User: How can an antibody grip a site made of loops, rich in cysteine and basic residues, beside strands bearing hydrophobic side chains? The target is a CULT domain-containing protein from Desulfobulbaceae.

Target sequence: MRGEPAGRRDETVLSDDREEEREGENPGIFCRTCAHRISSDNDRIAVNGSHTHTFFNPAGLVFELGCFRRAPGCLVSSEASNQFTWFAGYSWRPAFCARCAGHLGWRFEKVDHAFFSLILANLKNG

Starting antibody Fv: VH: EVQLVESGGGLVQPGGSLRLSCAASGYTFSDYAIHWVRQAPGKGLEWIGGINPEYGFSIFSPKFKGRFTISADTSKNTAYLQMNSLRAEDTAVYYCARQDGDSILLYWGQGTLVTVSS VL: DIQMTQSPSSLSASVGDRVTITCRASSSSEYTTVHWYQQKPGKAPKLLIYSYDNLQSGVPSRFSGSRSGTDFTLTISSLQPEDFATYYCQQADSDDTERTFGQGTKVEIK

Modelled complex:
Amino acid sequence: MRGEPAGRRDETVLSDDREEEREGENPGIFCRTCAHRISSDNDRIAVNGSHTHTFFNPAGLVFELGCFRRAPGCLVSSEASNQFTWFAGYSWRPAFCARCAGHLGWRFEKVDHAFFSLILANLKNG
Amino acid sequence: EVQLVESGGGLVQPGGSLRLSCAASGYTFSDYAIHWVRQAPGKGLEWIGGINPEYGFSIFSPKFKGRFTISADTSKNTAYLQMNSLRAEDTAVYYCARQDGDSILLYWGQGTLVTVSS
Amino acid sequence: DIQMTQSPSSLSASVGDRVTITCRASSSSEYTTVHWYQQKPGKAPKLLIYSYDNLQSGVPSRFSGSRSGTDFTLTISSLQPEDFATYYCQQADSDDTERTFGQGTKVEIK
């Protein structure tokens, strides 16, 4: 790829054309409410041996979660908490769809690692 | 019947502040984002931002971040747009709208006029 | 961010005419879409078509939407007196967080 000087730089107009993204190589993971792209299949990870987890919050609500190394379509709350954390050693921030503000899950953080744990019922596959 | 009603518009001097209200009824307020959209006289529609009422989490168009804030009071089923450091170009009709699926703005209020003039 | 250029800015037409309004996106993918709204003077916008070709409930079938590449089109097959209004597209690309509206197209009586 690099290091080959076979220049075809004489057509600046062609450089303005956008090639369609190759969706089939990395399927998107989308906000169920507004279809904003949140993450991708390549961003799925296992935490504590599993990609999926079922947890309860203090109010007794049950969440089916998927873990992701990144969620570029999310914005996170500015304040972190370690109260009632589901992942030992991590604090958490609520994470929201950057386009519609829908609550999608949490970013879990510690000094040297972070990941997103997202509510699968609030996502859809592309 | 879903209804949204804006209020709080009026005449304000440049540099002033104004808070608009969007009173919602006919649905569970905390389940849907509320967005603010404005329209200057004779001009098109311009999205300002929105809020998740359950978490009080707001998002903004970059143009408005810093001067405008959005909040909600779930006990009153009301969203607010706080506008500060107002300028003549902020003169517009301000609408609130409920976000439904597929990123559509399905239910709109009737709008409230804000006039910024010395 | 995706820019939407709506054309024409205005047009004059007679009852019964076929009217076509276009929004052009600065770029597109299979996840690029638009929604179409109608606005009458003194009223809030009303959704007509979502996801470029889905007719909203209660909207007459003379309204339709289509897409060709970066061009999204609203068509009114036989203009009626109640269709004289301003029409807006709203971009809804999955990769864009902003809600960008086209500049509007005013449809006036000839």

Advisor: It has to balance nonpolar packing, hydrogen bonds and charge. Every structure and binding effect here is computed by a model, not measured. Numbering runs sequentially along each chain, and each variant is built on and compared with the running best, initially your starting design.

User: What happens with VH isoleucine 51 to threonine and asparagine 52 to glycine? Ile51 grazes target Ala101, while Asn52 packs against it and hydrogen-bonds to its backbone.

Advisor: Predicted binding is greatly reduced, and the model finds no reliable pose. Glycine cannot supply that side-chain hydrogen bond, which may matter, but the two substitutions cannot be separated.

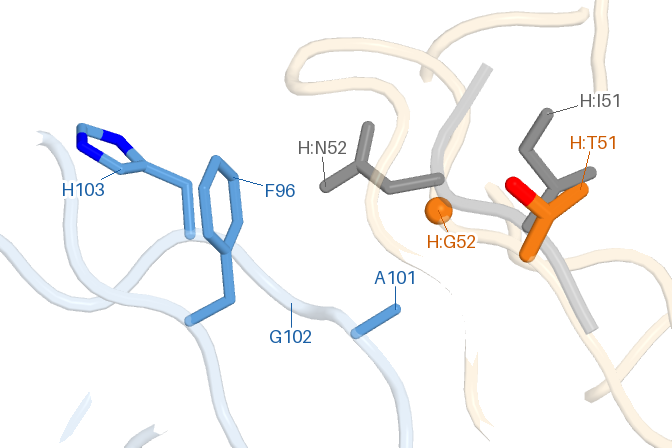
VH asparagine 52 to glycine and isoleucine 51 to threonine, overlaid on the earlier pose near target Ala101, with old side chains gray, new ones orange and target residues blue. Throughout, dashed lines are the polar contacts of just the one model drawn; some don't hold up in repeat predictions, and the text doesn't count them.

User: And VH phenylalanine 57 to valine, with VL serine 94 to arginine and aspartate 96 to leucine? Phe57 rests on target Leu75 and Phe96. Ser94 touches target Phe30 and hydrogen-bonds along Ala35, His36 and Arg37, while Asp96's backbone bonds to target Arg99.

Advisor: This leaves predicted binding sharply reduced, with no dependable pose. Trading an acid for a base near target arginines could be unfavorable, as could shrinking the aromatic contact.

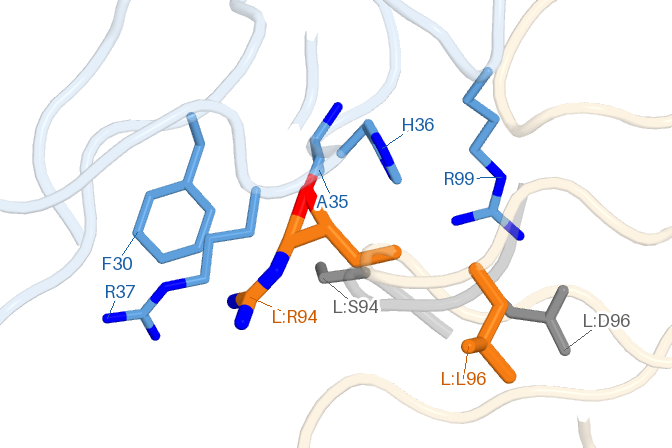
VL serine 94 to arginine and aspartate 96 to leucine, with target Arg37 and Arg99.

User: At those same contacts, what about VH phenylalanine 57 to tryptophan, with VL serine 94 to tyrosine and aspartate 96 to serine?

Advisor: Predicted binding is much reduced, and placement is uncertain. Larger rings may crowd the interface.

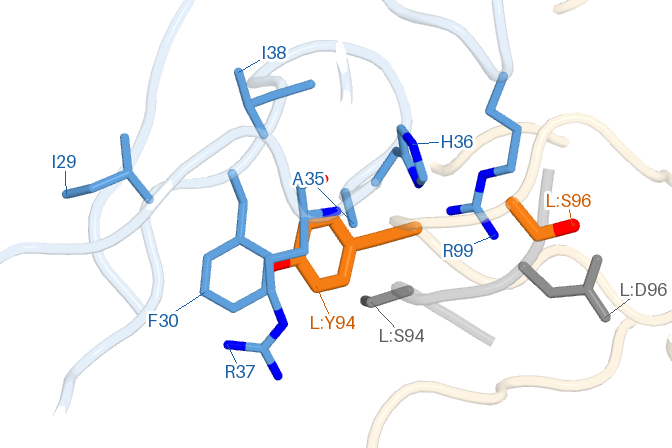
VL serine 94 to tyrosine and aspartate 96 to serine, overlaid on the earlier pose near target Phe30, Arg37 and Arg99.

User: In CDR-H3, VH Gln99 packs against target Cys100, and Asp100 brushes target Thr33. What of glutamine 99 to leucine with aspartate 100 to glutamate?

Advisor: Together they give greatly reduced predicted binding and no trustworthy pose. These modest contacts do not explain why.

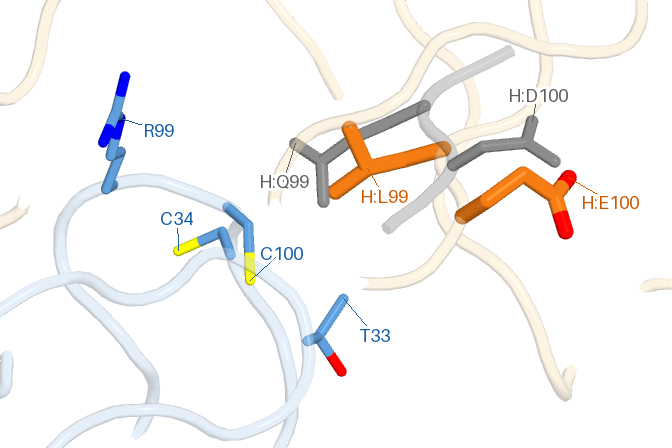
VH glutamine 99 to leucine and aspartate 100 to glutamate, with target Thr33 and Cys100.

User: Consider VH isoleucine 51 to leucine and phenylalanine 57 to tryptophan, plus VL serine 94 to methionine. The originals meet target Ala101, the Leu75 patch and the Ala35 loop, respectively.

Advisor: Predicted binding is heavily reduced, without a settled pose. Methionine lacks serine's hydroxyl, one possible cause among several.

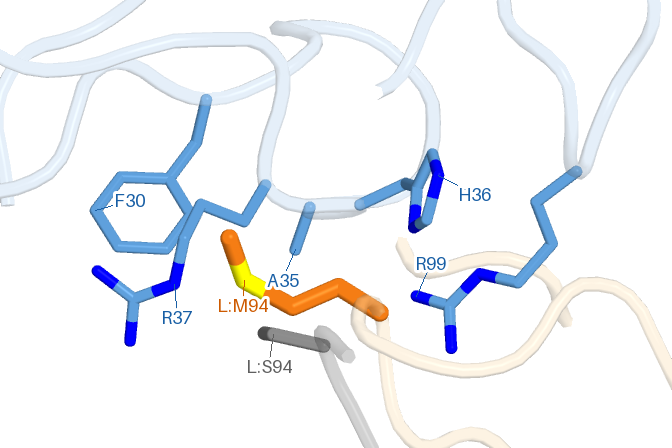
VL serine 94 to methionine, overlaid on the earlier pose near target Ala35, His36 and Arg37.

User: How about VL glutamate 30 to leucine and threonine 97 to asparagine? Glu30 has no steady contact, and Thr97 lies against target Ala98 and Arg99.

Advisor: The pair leaves predicted binding far reduced and the pose unresolved. Threonine's branched shape may fit better, though losing an acid could also count.

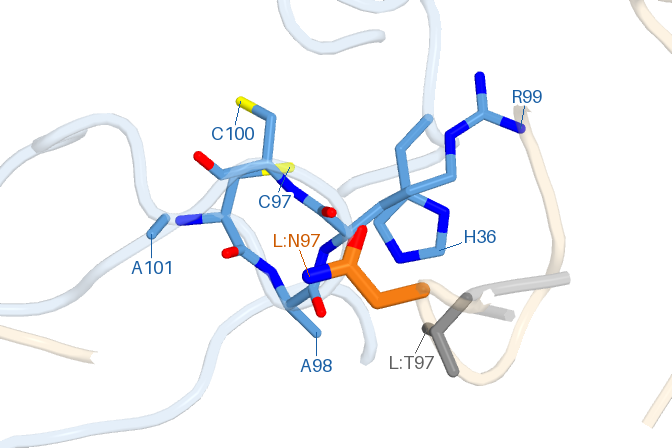
VL threonine 97 to asparagine, overlaid on the earlier pose near target Ala98 and Arg99.

User: Take VH serine 103 to arginine, with VL tyrosine 31 to phenylalanine and aspartate 96 to threonine. Ser103 skims target Thr33, Cys34 and Arg99, Tyr31 leans on target Phe30 and Arg37, and Asp96 bonds to target Arg99.

Advisor: Predicted binding is strongly reduced, with no credible pose. Adding positive charge and removing negative charge near target Arg99 plausibly hurts.

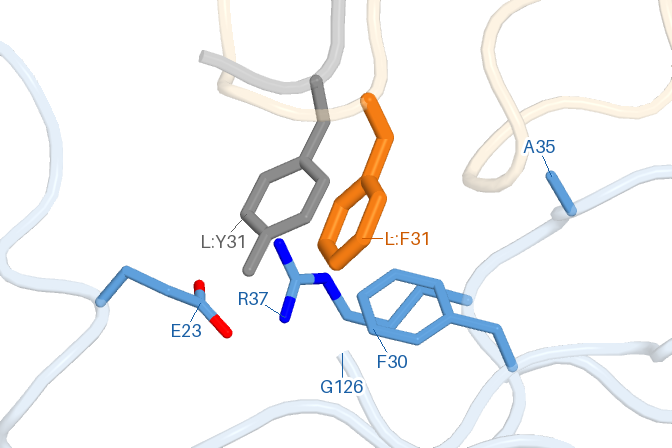
VL tyrosine 31 to phenylalanine, overlaid on the earlier pose near target Phe30 and Arg37.

User: What about VH tyrosine 55 to alanine and isoleucine 59 to leucine, with VL serine 94 to asparagine? Tyr55 packs on target Phe96 and His103, hydrogen-bonding to the latter. Ile59 covers target Arg99 and Cys100, and Ser94 holds the Ala35 loop.

Advisor: The model shows greatly reduced predicted binding and cannot place the antibody reliably. Losing the ring probably sacrifices packing, although the other substitutions may contribute.

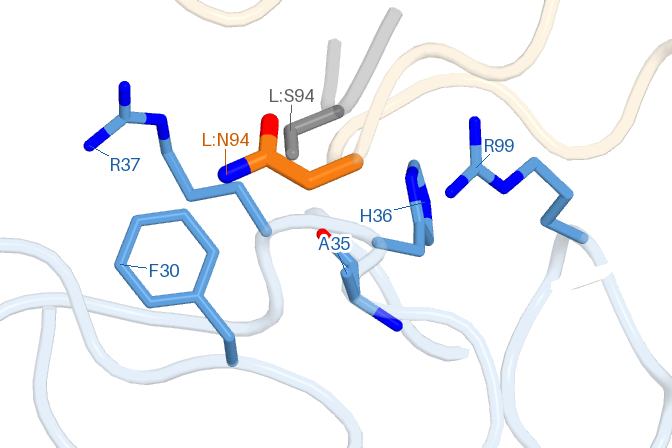
VL serine 94 to asparagine, overlaid on the earlier pose near target Ala35, His36 and Arg37.

User: And VH glutamine 99 to alanine, with VL serine 94 to glycine and arginine 99 to tyrosine? The first two contact target Cys100 and the Ala35 loop. VL Arg99 packs against target Arg99 and bonds to its backbone.

Advisor: Predicted binding is severely reduced, and the pose is doubtful. Glycine cannot crowd anything, so lost contacts or a disturbed loop shape may be responsible.

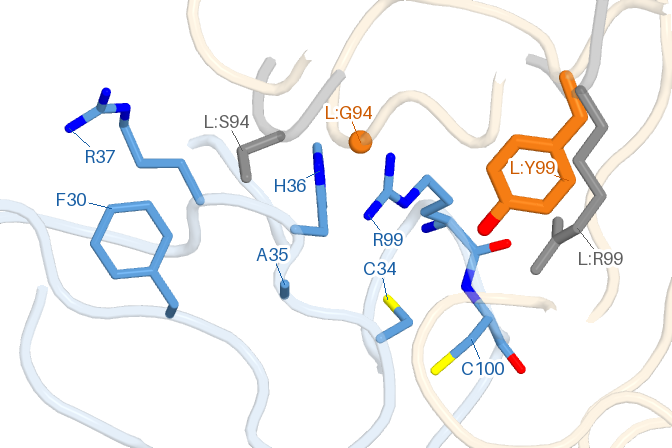
VL serine 94 to glycine and arginine 99 to tyrosine, overlaid on the earlier pose near target Ala35 and Arg99.

User: What follows from VH tyrosine 55 to phenylalanine and serine 103 to aspartate, with VL alanine 92 to leucine? Tyr55 contacts target Phe96 and His103, while Ser103 and Ala92 both graze target Arg99.

Advisor: Predicted binding is greatly improved, making this the running best. VH Phe55 loses the hydrogen bond but adds target Pro94 to its packing. VH Asp103 forms a salt bridge with target Arg99, packs on Cys34 and bonds backbone to backbone with Thr33. VL Leu92 also packs against target Arg99.

Charge pairing and added packing probably outweigh the costs: VL Asp95 loses packing on target Arg37, and VL Arg99 sits close to the like-charged target Arg99. No single substitution can take the credit.

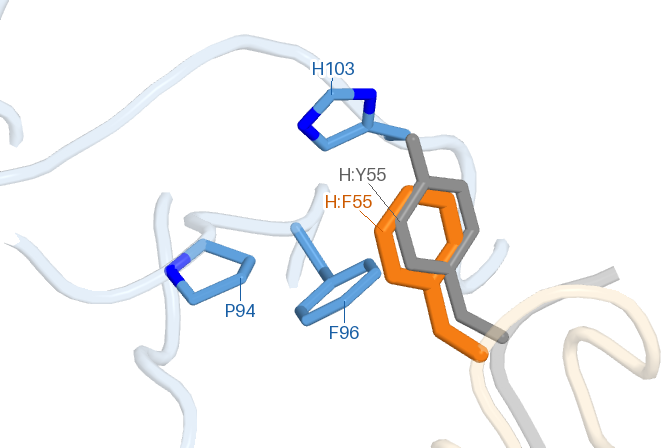
VH tyrosine 55 to phenylalanine, with target Pro94, Phe96 and His103.

User: What about VH aspartate 31 to asparagine with glutamine 99 to leucine? Asp31 has no steady contact, and Gln99 touches target Cys100.

Advisor: Predicted binding is improved, so both carry into the new running best. Asn31 makes no steady contact either, and Leu99 packs on Cys100. Leucine may suit that sulfur-bearing side chain, but the contacts do not settle it. Its earlier appearance, with reduced predicted binding, had a different partner and background.

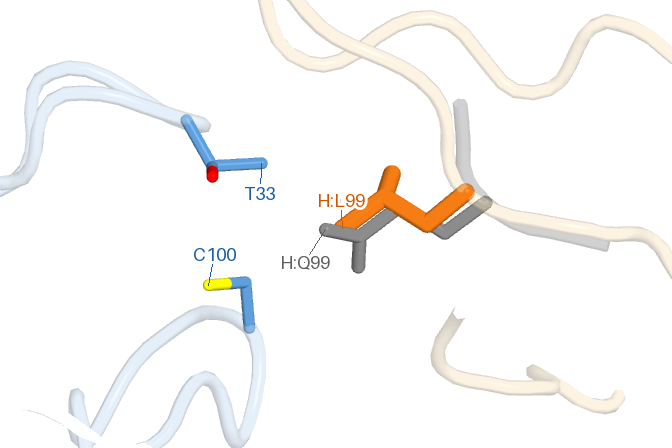
VH glutamine 99 to leucine, with target Thr33 and Cys100.

User: And VH isoleucine 59 to tyrosine with VL glutamate 98 to aspartate? Ile59 now spans target Arg99, Cys100 and Ala101, and Glu98's backbone bonds to target Arg99.

Advisor: Predicted binding is greatly reduced, with no convincing pose. Tyrosine may be too bulky, or the shorter acid may unsettle CDR-L3.

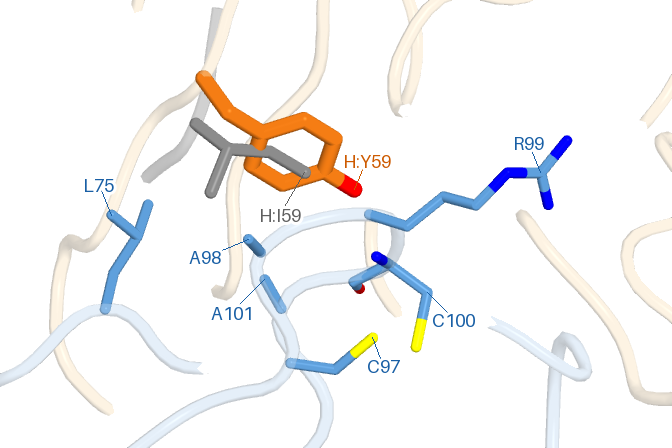
VH isoleucine 59 to tyrosine, with target Arg99, Cys100 and Ala101.

User: Consider VH histidine 35 to aspartate and isoleucine 51 to serine, with VL aspartate 96 to tyrosine. His35 packs against target Cys100, Ile51 brushes target Ala101, and Asp96 bonds to target Arg99.

Advisor: The result is much reduced predicted binding and an uncertain pose. Burying an acid beside Cys100 could be costly, though this is not isolated.

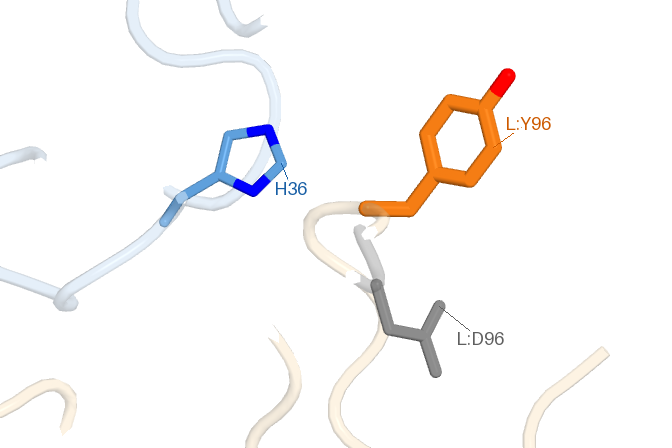
VL aspartate 96 to tyrosine, overlaid on the earlier pose near target His36.

User: What of VH phenylalanine 55 to tyrosine, leucine 99 to glutamine and aspartate 102 to glycine? Phe55 covers target Pro94, Phe96 and His103, Leu99 meets target Cys100, and Asp102 bonds to target Thr33.

Advisor: Predicted binding is sharply reduced. Tyr55 regains its His103 hydrogen bond but loses Pro94, and Gln99 only skims Thr33, Cys34 and Cys100. Gly102 keeps the backbone bond. Weaker packing is a likely reason, though glycine may also loosen the loop.

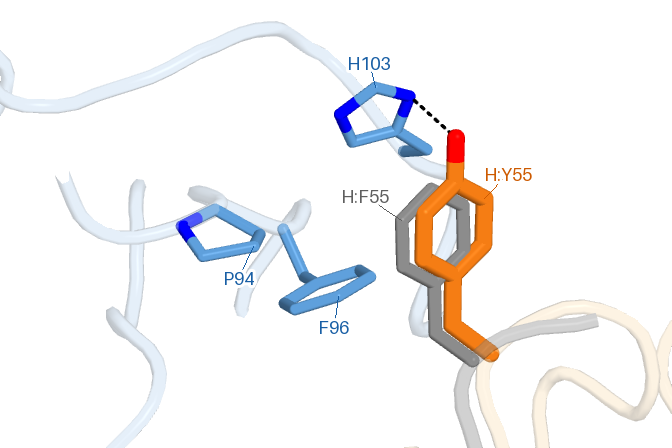
VH phenylalanine 55 to tyrosine, with target Pro94, Phe96 and His103.

User: And VH phenylalanine 57 to aspartate with VL serine 94 to proline? They contact target Leu75 and Phe96, and the Ala35 loop, respectively.

Advisor: Predicted binding is greatly reduced, and no firm pose emerges. Aspartate suits a nonpolar patch poorly, and proline lacks both a hydroxyl and a backbone hydrogen-bond donor.

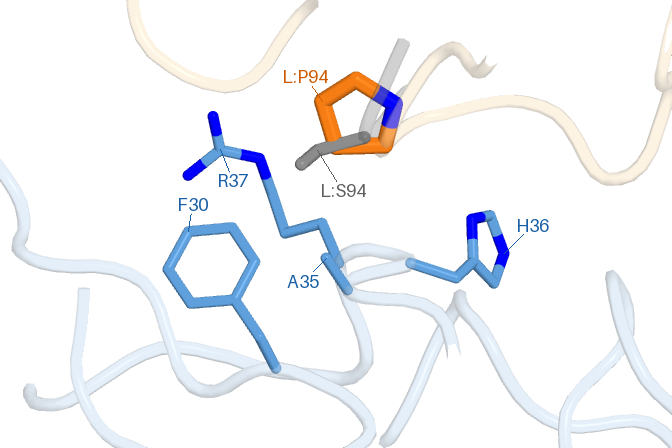
VL serine 94 to proline, overlaid on the earlier pose near target Phe30, Ala35, His36 and Arg37.

User: Which design is best overall, and what does this target want?

Advisor: The best carries VH Asn31, Phe55, Leu99 and Asp103, plus VL Leu92. Its predicted binding is greatly improved over the start, with a confidently modelled interface.

Its sequence: VH: EVQLVESGGGLVQPGGSLRLSCAASGYTFSNYAIHWVRQAPGKGLEWIGGINPEFGFSIFSPKFKGRFTISADTSKNTAYLQMNSLRAEDTAVYYCARLDGDDILLYWGQGTLVTVSS VL: DIQMTQSPSSLSASVGDRVTITCRASSSSEYTTVHWYQQKPGKAPKLLIYSYDNLQSGVPSRFSGSRSGTDFTLTISSLQPEDFATYYCQQLDSDDTERTFGQGTKVEIK

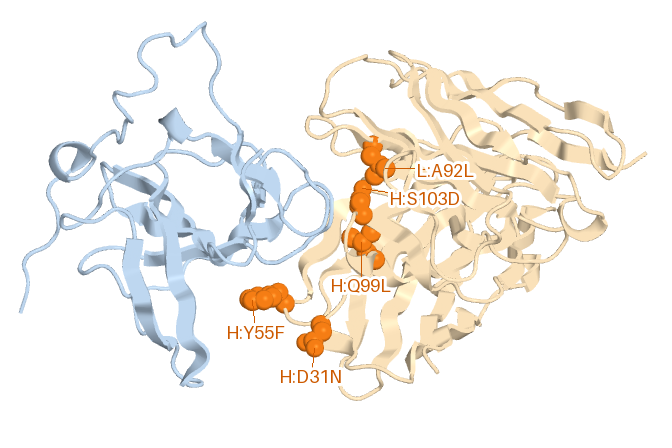
The final complex, with the target pale blue, the antibody pale orange and side chains that differ from the start as orange spheres.

The predictions favor aromatic rings at VH 55 and 57 over target Leu75, Pro94 and Phe96, and aliphatic side chains at VH 59 and 99 around target Cys100. They favor acids at VH 103 and VL 95, facing target Arg99 and Arg37. Hydrogen bonds complete the grip: VH Asn52 to target Ala101, VH Asp102 to target Thr33, and the small, polar VL Ser94 along the Ala35 loop.

They argue against adding positive charge near the target's arginines, and against replacing VH Phe57, VL Ser94 or VL Asp96. Since substitutions always come in groups, these preferences remain inferences for any single position.